Nanobody variants against Tigger transposable element-derived protein 7

The target is Tigger transposable element-derived protein 7 from Pleocyemata, and the sequence used may represent a single domain. The binding site is a mostly helical surface combining hydrophobic and polar side chains, and the binder is a 123-residue nanobody (VHH). All structures and binding effects described here are computed, and none is measured.

Target sequence: MKLRYLSLEDKLKVLERVDSGATMQMVCIEFGVKPSTFYDIKKNRDKIRQQHLLDNGNSKVRKNFKILQSL

Starting nanobody: QVQLVESGGGLVQAGGSLRLSCAASGRTFSDFDFAWFRQAPGKEREFVAAVDTDGGTNYADSVKGRFTISRDNAKNTVFLQMNSLKPEDTAVYYCAAIEFGPDGDSFSFLDYWGQGTQVTVSS

Backbone model:
Amino acid sequence: MKLRYLSLEDKLKVLERVDSGATMQMVCIEFGVKPSTFYDIKKNRDKIRQQHLLDNGNSKVRKNFKILQSL
Amino acid sequence: QVQLVESGGGLVQAGGSLRLSCAASGRTFSDFDFAWFRQAPGKEREFVAAVDTDGGTNYADSVKGRFTISRDNAKNTVFLQMNSLKPEDTAVYYCAAIEFGPDGDSFSFLDYWGQGTQVTVSS
């Protein structure tokens, strides 16, 4: 079966499950991801949450994110 | 190798209940985590519920409070109790067995699936 990239929404759900006490194994089963992907999501939680704010948020915040990505 | 056979599906009216069973054979049942997935026509297969070797559980948001997964290690069987069924629960339900490897990144749940059992909820 072919692995697929998680959406930003799915990554946020992963972080929500972790905050609620879900084990790595339960998250891997629910979202169909390898343990390495689970730990990458946890490692990058601040970036993931920041990207969510930019996607839902203020045009000013989106401008700053765009500038950072262009560097 | 593990073989999985689902049963207990059928036609039920909205608000009703069904209990699905997943009988496992082959390798030691107690070594596996188990999960239920479902697939409605024209949709991707989606996670429903999982139970680990210690009895810990996790549920999709759409079924929390209505569905209960359990395992009986003496009977080598996993169950899904489905209450307060809705037409949107209509799908083929699949049991999966999950084994994580010792290096932490190997797992095989994608290789151990049952044939599926149809659940149809009429409005």

Residues are numbered sequentially along each chain, without an antibody numbering scheme. The site spans target Met24 to Tyr39, with Val33 and Lys34 in a loop between helices. All mutations are in the binder. Each candidate is built on and compared with the reference, the best design so far, which is initially the starting nanobody.

Candidate 1. The p.Asn58Lys mutation replaces a CDR2 residue that lies against target Met26 and hydrogen-bonds to Glu30. The candidate scores below the reference. No reliable pose emerges; although lysine could in principle pair with glutamate, it may be too long to reproduce the short amide's bond.

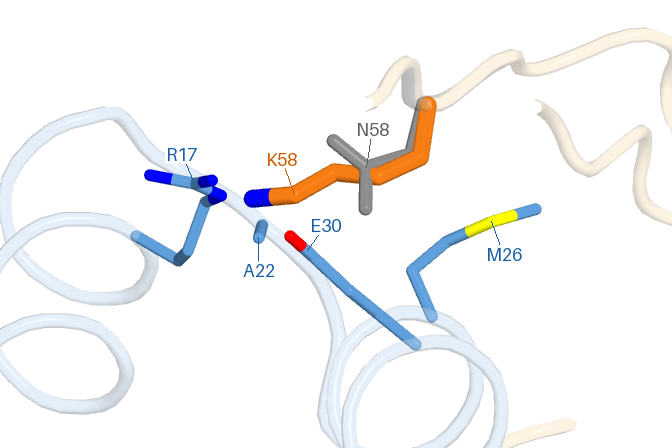
The p.Asn58Lys mutation near target Met26 and Glu30, with the old side chain in gray, the new one in orange and target residues in blue. Each close-up shows one of several predicted models, with close polar atoms joined by dashes; only those that persist from model to model count as bonds in the text.

Candidate 2. Two CDR3 residues change in p.Phe100Ile/p.Asp105Thr. Phe100 contacts target Gln25, Cys28, Ile29 and Pro35, while Asp105 lies against Lys34 and hydrogen-bonds to the side chain and backbone of Ser36. Computed binding goes down. The placement is uncertain, and the loss could come from removing the ring, the carboxylate or both.

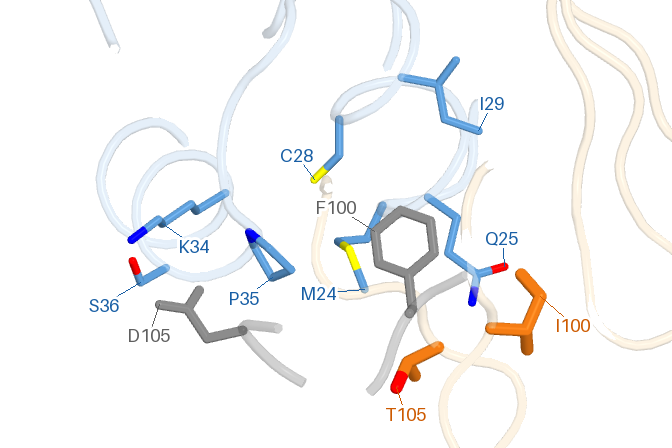
The p.Phe100Ile/p.Asp105Thr mutations with target Gln25, Cys28, Ile29, Lys34, Pro35 and Ser36.

Candidate 3. In p.Tyr59Ile/p.Phe100Met/p.Asp105Glu, the same two CDR3 residues change along with Tyr59 in CDR2, which only grazes target Arg17 and Glu30. This combination is inferior by the score, and its pose is unresolved. Keeping a hydrophobic residue at 100 and an acid at 105 is not enough here, perhaps because shape and reach also matter.

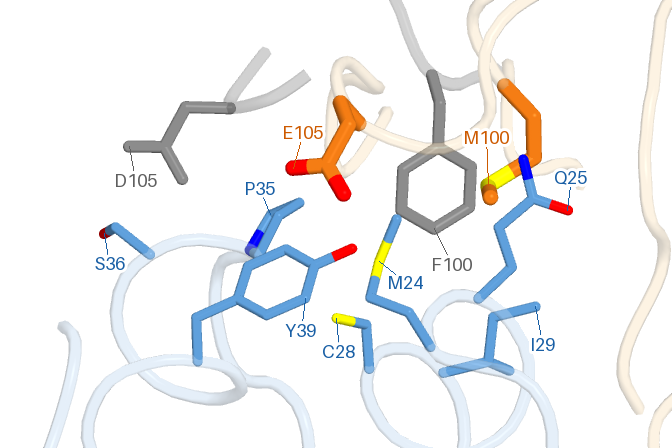
The p.Phe100Met and p.Asp105Glu mutations with target Gln25, Cys28, Ile29, Pro35 and Ser36.

Candidate 4. On its own, p.Phe100Leu replaces the ring that spans target Gln25, Cys28, Ile29 and Pro35. The result scores below the reference and cannot be placed with confidence. Since leucine is also hydrophobic, this patch probably favors the broad, flat face of phenylalanine.

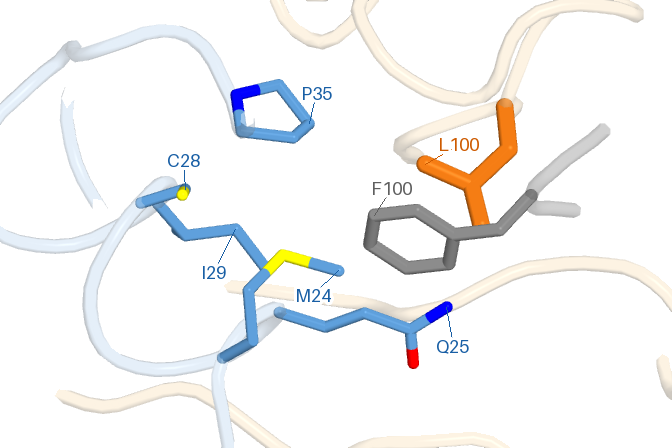
The p.Phe100Leu mutation with target Met24, Gln25, Cys28, Ile29 and Pro35.

Candidate 5. The mutations are p.Asp33Tyr/p.Phe107His/p.Asp111Met. Asp33 in CDR1 rests on target Ile29; in CDR3, Phe107 contacts Lys34 and Pro35, and Asp111 has no stable partner on the target. Computed binding goes up, and all three mutations enter the reference. In a shifted pose, Tyr33 covers Gln25 and Ile29, while His107 and Met111 make no persistent contact. Binder Phe109 gains Cys28, Phe100 loses Pro35, Asp105 loses its bond to the Ser36 backbone, and Lys64 moves away from the like charge of target Arg17. Replacing a charge with a ring beside hydrophobic Ile29 is a plausible benefit, but its contribution is not isolated.

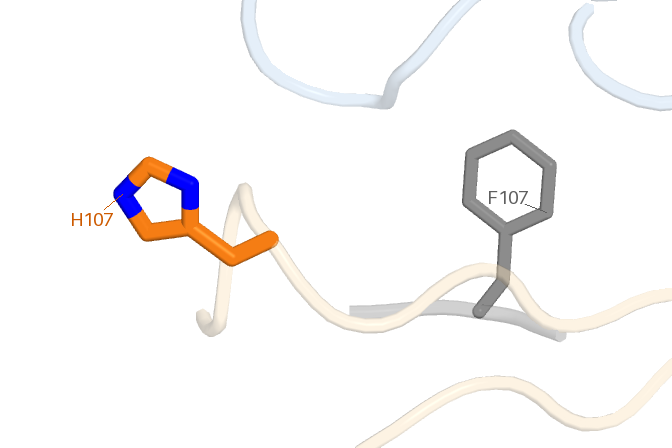
The p.Phe107His mutation, with no target residue near enough to be drawn.

Candidate 6. With p.Phe100Ala, the CDR3 ring now lying on target Gln25, Cys28 and Ile29 shrinks to a methyl group. The candidate scores far below the reference. It has no dependable pose, which suggests that the ring remains an anchor after the shift.

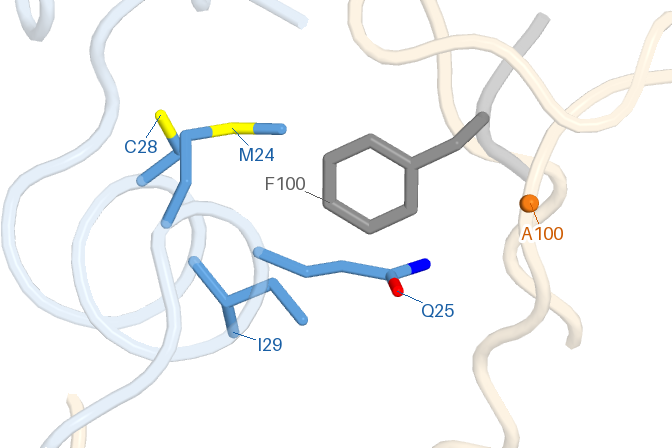
The p.Phe100Ala mutation with target Met24, Gln25, Cys28 and Ile29.

Candidate 7. The p.Phe109Met mutation alters a CDR3 residue that contacts target Cys28, Ile29 and Val33. It is superior by the score and is carried forward. The pose shifts again, setting Met109 against Cys28 and Pro35 and breaking the salt bridge between binder Asp61 and target Arg17. A flexible, unbranched hydrophobic chain may fit this surface more easily than a rigid ring.

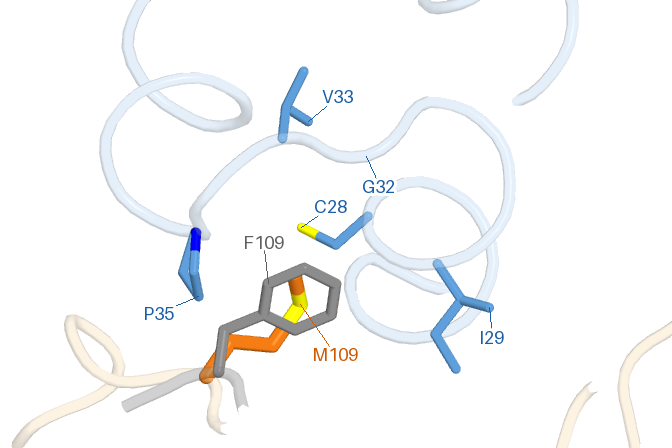
The p.Phe109Met mutation with target Cys28, Ile29, Gly32, Val33 and Pro35.

Candidate 8. In p.Phe100Ser/p.Met109Ile, both replaced residues touch target Cys28 and Pro35, and Phe100 also reaches Gln25 and Ile29. Computed binding drops sharply, leaving the pose undetermined. Loss of the ring could account for this, as with alanine, so the effect of isoleucine at 109 remains unknown.

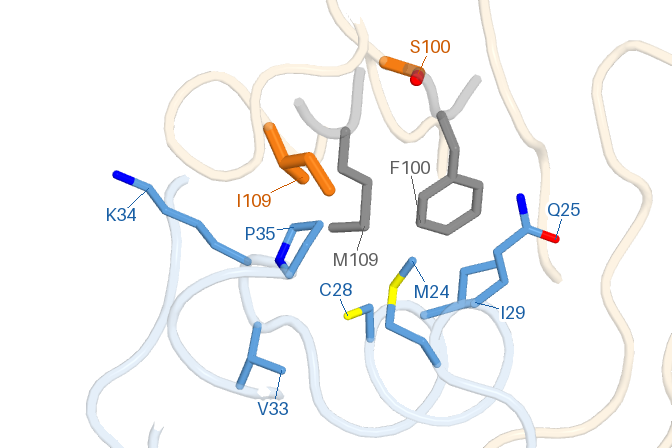
The p.Phe100Ser/p.Met109Ile mutations with target Gln25, Cys28, Ile29 and Pro35.

Candidate 9. The p.Ile98Phe/p.Met109Lys pair changes CDR3 residues that rest on target Ile29 and on Cys28 and Pro35, respectively. This candidate is greatly inferior by the score. Phe98 still contacts Ile29, but Lys109 merely brushes Cys28 and Val33, and target Met26 exchanges binder Asp52 and Asn58 for Tyr33. A charge on this nonpolar patch is probably costly, although the bulkier residue at 98 may share the blame.

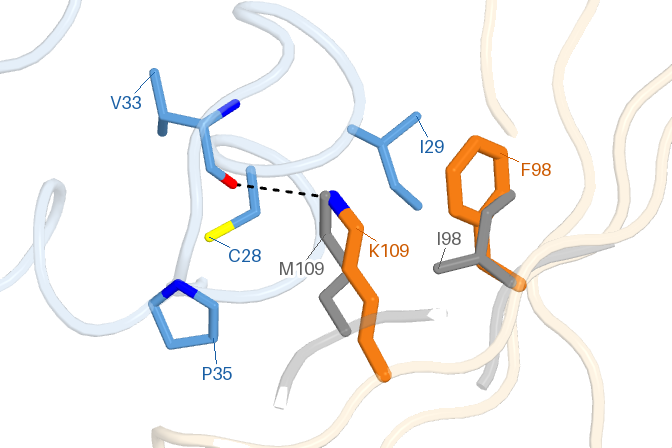
The p.Ile98Phe/p.Met109Lys mutations with target Cys28, Ile29, Val33 and Pro35.

Candidate 10. The p.Tyr33Trp/p.Asp52Tyr/p.Phe100Lys mutations affect all three CDRs. Tyr33 covers target Gln25 and Ile29, Asp52 touches Met26, and Phe100 spans Gln25, Cys28, Ile29 and Pro35. Computed binding goes down steeply, and no trustworthy pose is found. Replacing Phe100 with a charged chain is a likely cause, which leaves the two enlarged side chains unjudged.

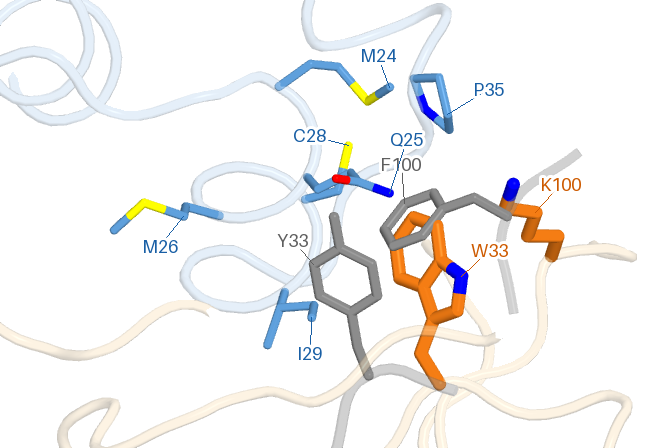
The p.Tyr33Trp and p.Phe100Lys mutations with target Gln25, Met26, Cys28, Ile29 and Pro35.

Candidate 11. The p.His107Phe mutation restores the original CDR3 residue where histidine has no consistent target contact. The candidate scores about level with the reference, which keeps His107. Phe107 lies against target Tyr39, but this contact appears to add little, and either ring seems acceptable.

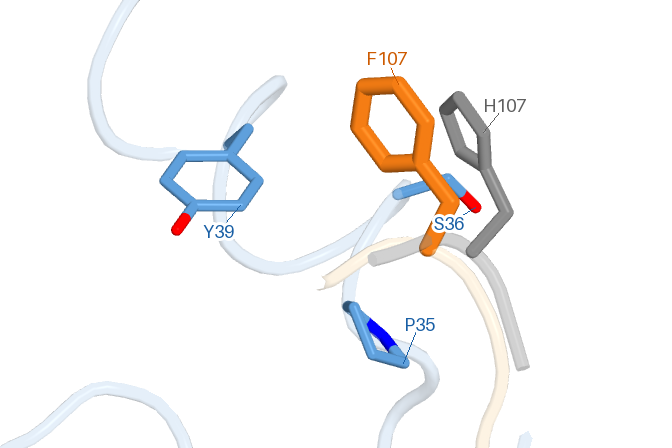
The p.His107Phe mutation with target Pro35, Ser36 and Tyr39.

Candidate 12. In p.Gly56Asp/p.Asn58Leu/p.Ser106Gly, Asn58 is the residue touching target Met26 and bonding to Glu30. Gly56 in CDR2 only skims Met26, as Ser106 in CDR3 does Met24 and Pro35. The set scores far below the reference and yields no credible pose. Leucine cannot keep the hydrogen bond, a possible cause consistent with the lysine result, but removing one glycine and adding another may also disturb the loops.

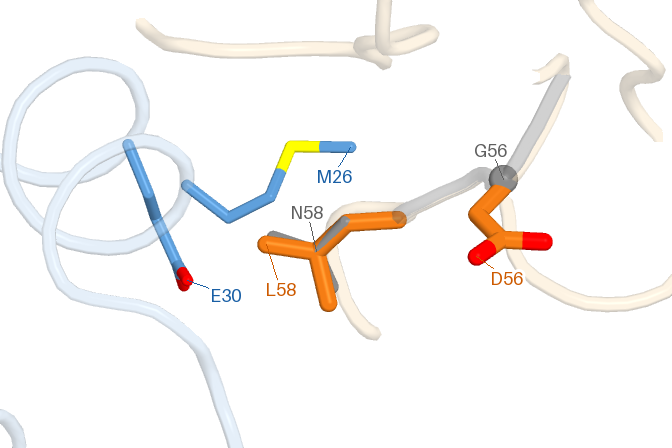
The p.Gly56Asp and p.Asn58Leu mutations with target Met26 and Glu30.

Candidate 13. The p.Tyr33Val/p.Phe100Pro pair replaces two rings that share target Gln25 and Ile29, with Phe100 also on Cys28 and Pro35. It is markedly inferior by the score, and its position on the target is unclear. The smaller side chains probably leave Ile29 poorly covered, and proline may also distort CDR3.

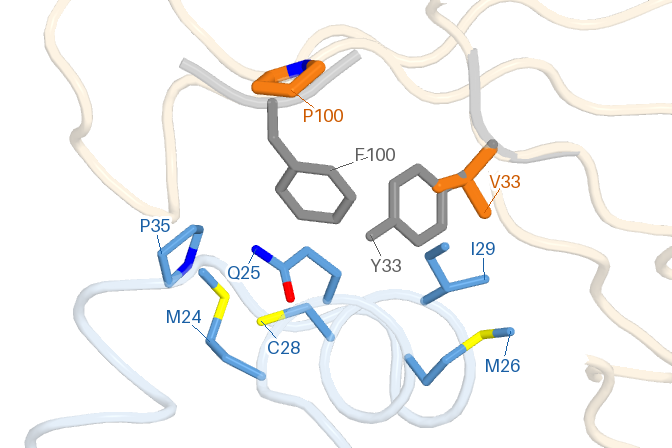
The p.Tyr33Val/p.Phe100Pro mutations with target Gln25, Cys28, Ile29 and Pro35.

Candidate 14. With p.Met109Trp, a large ring system replaces the CDR3 chain lying on target Cys28 and Pro35. Computed binding goes down. Trp109 keeps those partners and adds Ile29 and Gly32, and the salt bridge from binder Asp61 to target Arg17 returns, but framework Phe37 loses Ile29. As with phenylalanine here, rigid bulk may hinder neighboring residues from seating well, despite the wider contact.

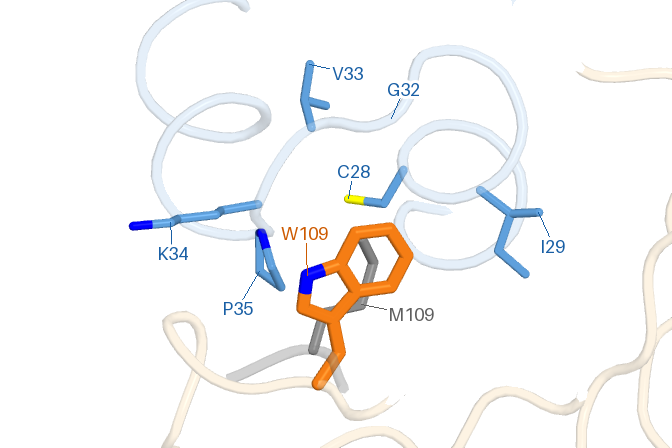
The p.Met109Trp mutation with target Cys28, Ile29, Gly32 and Pro35.

Candidate 15. In p.Phe32Leu/p.Ser108Arg, Phe32 of CDR1 has no regular target contact, and Ser108 of CDR3 lightly touches target Pro35. The candidate scores above the reference and replaces it. Neither new side chain holds a contact, while target Met26 gains binder Tyr33 and loses Asp52 and Asn58. The same exchange occurs in candidate 9, so the contacts do not explain the gain; an indirect effect on loop shape is possible.

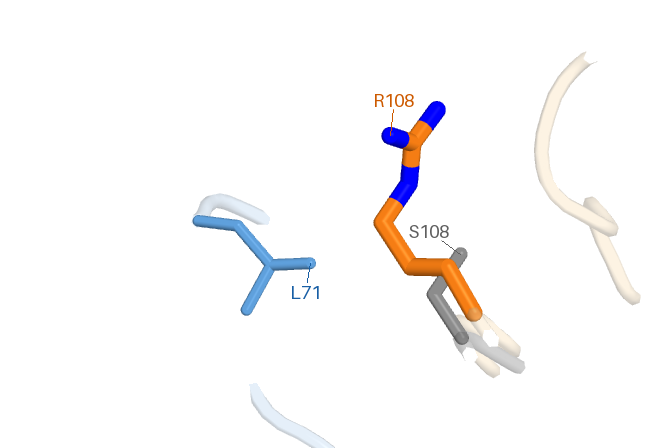
The p.Ser108Arg mutation with target Leu71.

Candidate 16. The p.Thr57Ser/p.Arg108Tyr/p.Leu110Glu mutations change a CDR2 residue at the edge of target Met26 and two CDR3 residues without lasting contacts. Computed binding is essentially unchanged, and the reference stays. Ser57 grazes Met26, Tyr108 grazes Pro35, and Glu110 finds no steady partner, suggesting that these peripheral positions tolerate variation.

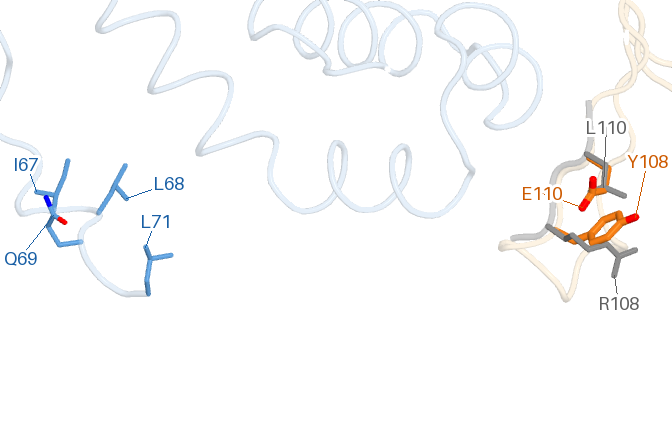
The p.Arg108Tyr and p.Leu110Glu mutations with target Ile67, Leu68, Gln69 and Leu71.

The best design overall is candidate 15, which carries p.Phe32Leu/p.Asp33Tyr/p.Phe107His/p.Ser108Arg/p.Phe109Met/p.Asp111Met. It scores far above the starting nanobody, although its predicted interface is only moderately confident.

Final nanobody: QVQLVESGGGLVQAGGSLRLSCAASGRTFSDLYFAWFRQAPGKEREFVAAVDTDGGTNYADSVKGRFTISRDNAKNTVFLQMNSLKPEDTAVYYCAAIEFGPDGDSHRMLMYWGQGTQVTVSS

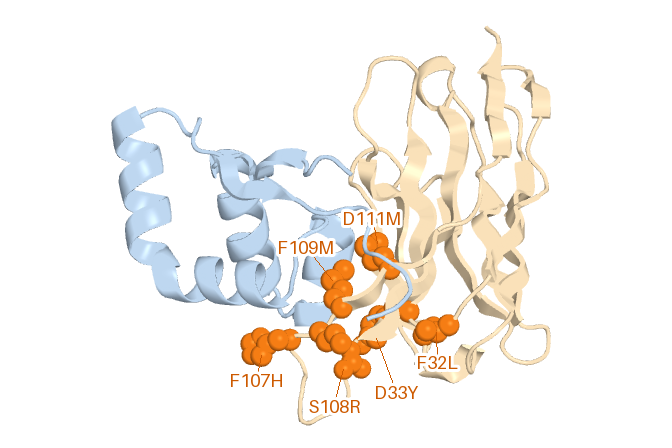
The final complex, with the target in pale blue, the binder in pale orange and side chains that differ from the start as orange spheres.

The predictions favor a binder that surrounds target Ile29 with aromatic and hydrophobic side chains, here Tyr33, Phe37, Phe47, Ile98, Phe100 and Met109. Phenylalanine is preferred at binder position 100, across target Gln25, Cys28 and Ile29; every candidate replacing it scores lower, including the single leucine and alanine mutations. At 109, facing Cys28 and Pro35, flexible methionine is favored over phenylalanine or tryptophan. Binder Tyr33 also covers Gln25 and, with Ala50, Met26, though its benefit is never tested alone. The short amide of binder Asn58 appears worth keeping for its hydrogen bond to target Glu30. Position 107, which meets target Tyr39 in the final model, accepts histidine or phenylalanine, and 57, 108 and 110 seem permissive. The predictions argue against shrinking residue 100, enlarging 109, putting lysine at 58 and, less certainly, placing a charge on the hydrophobic patch around Cys28 and Ile29.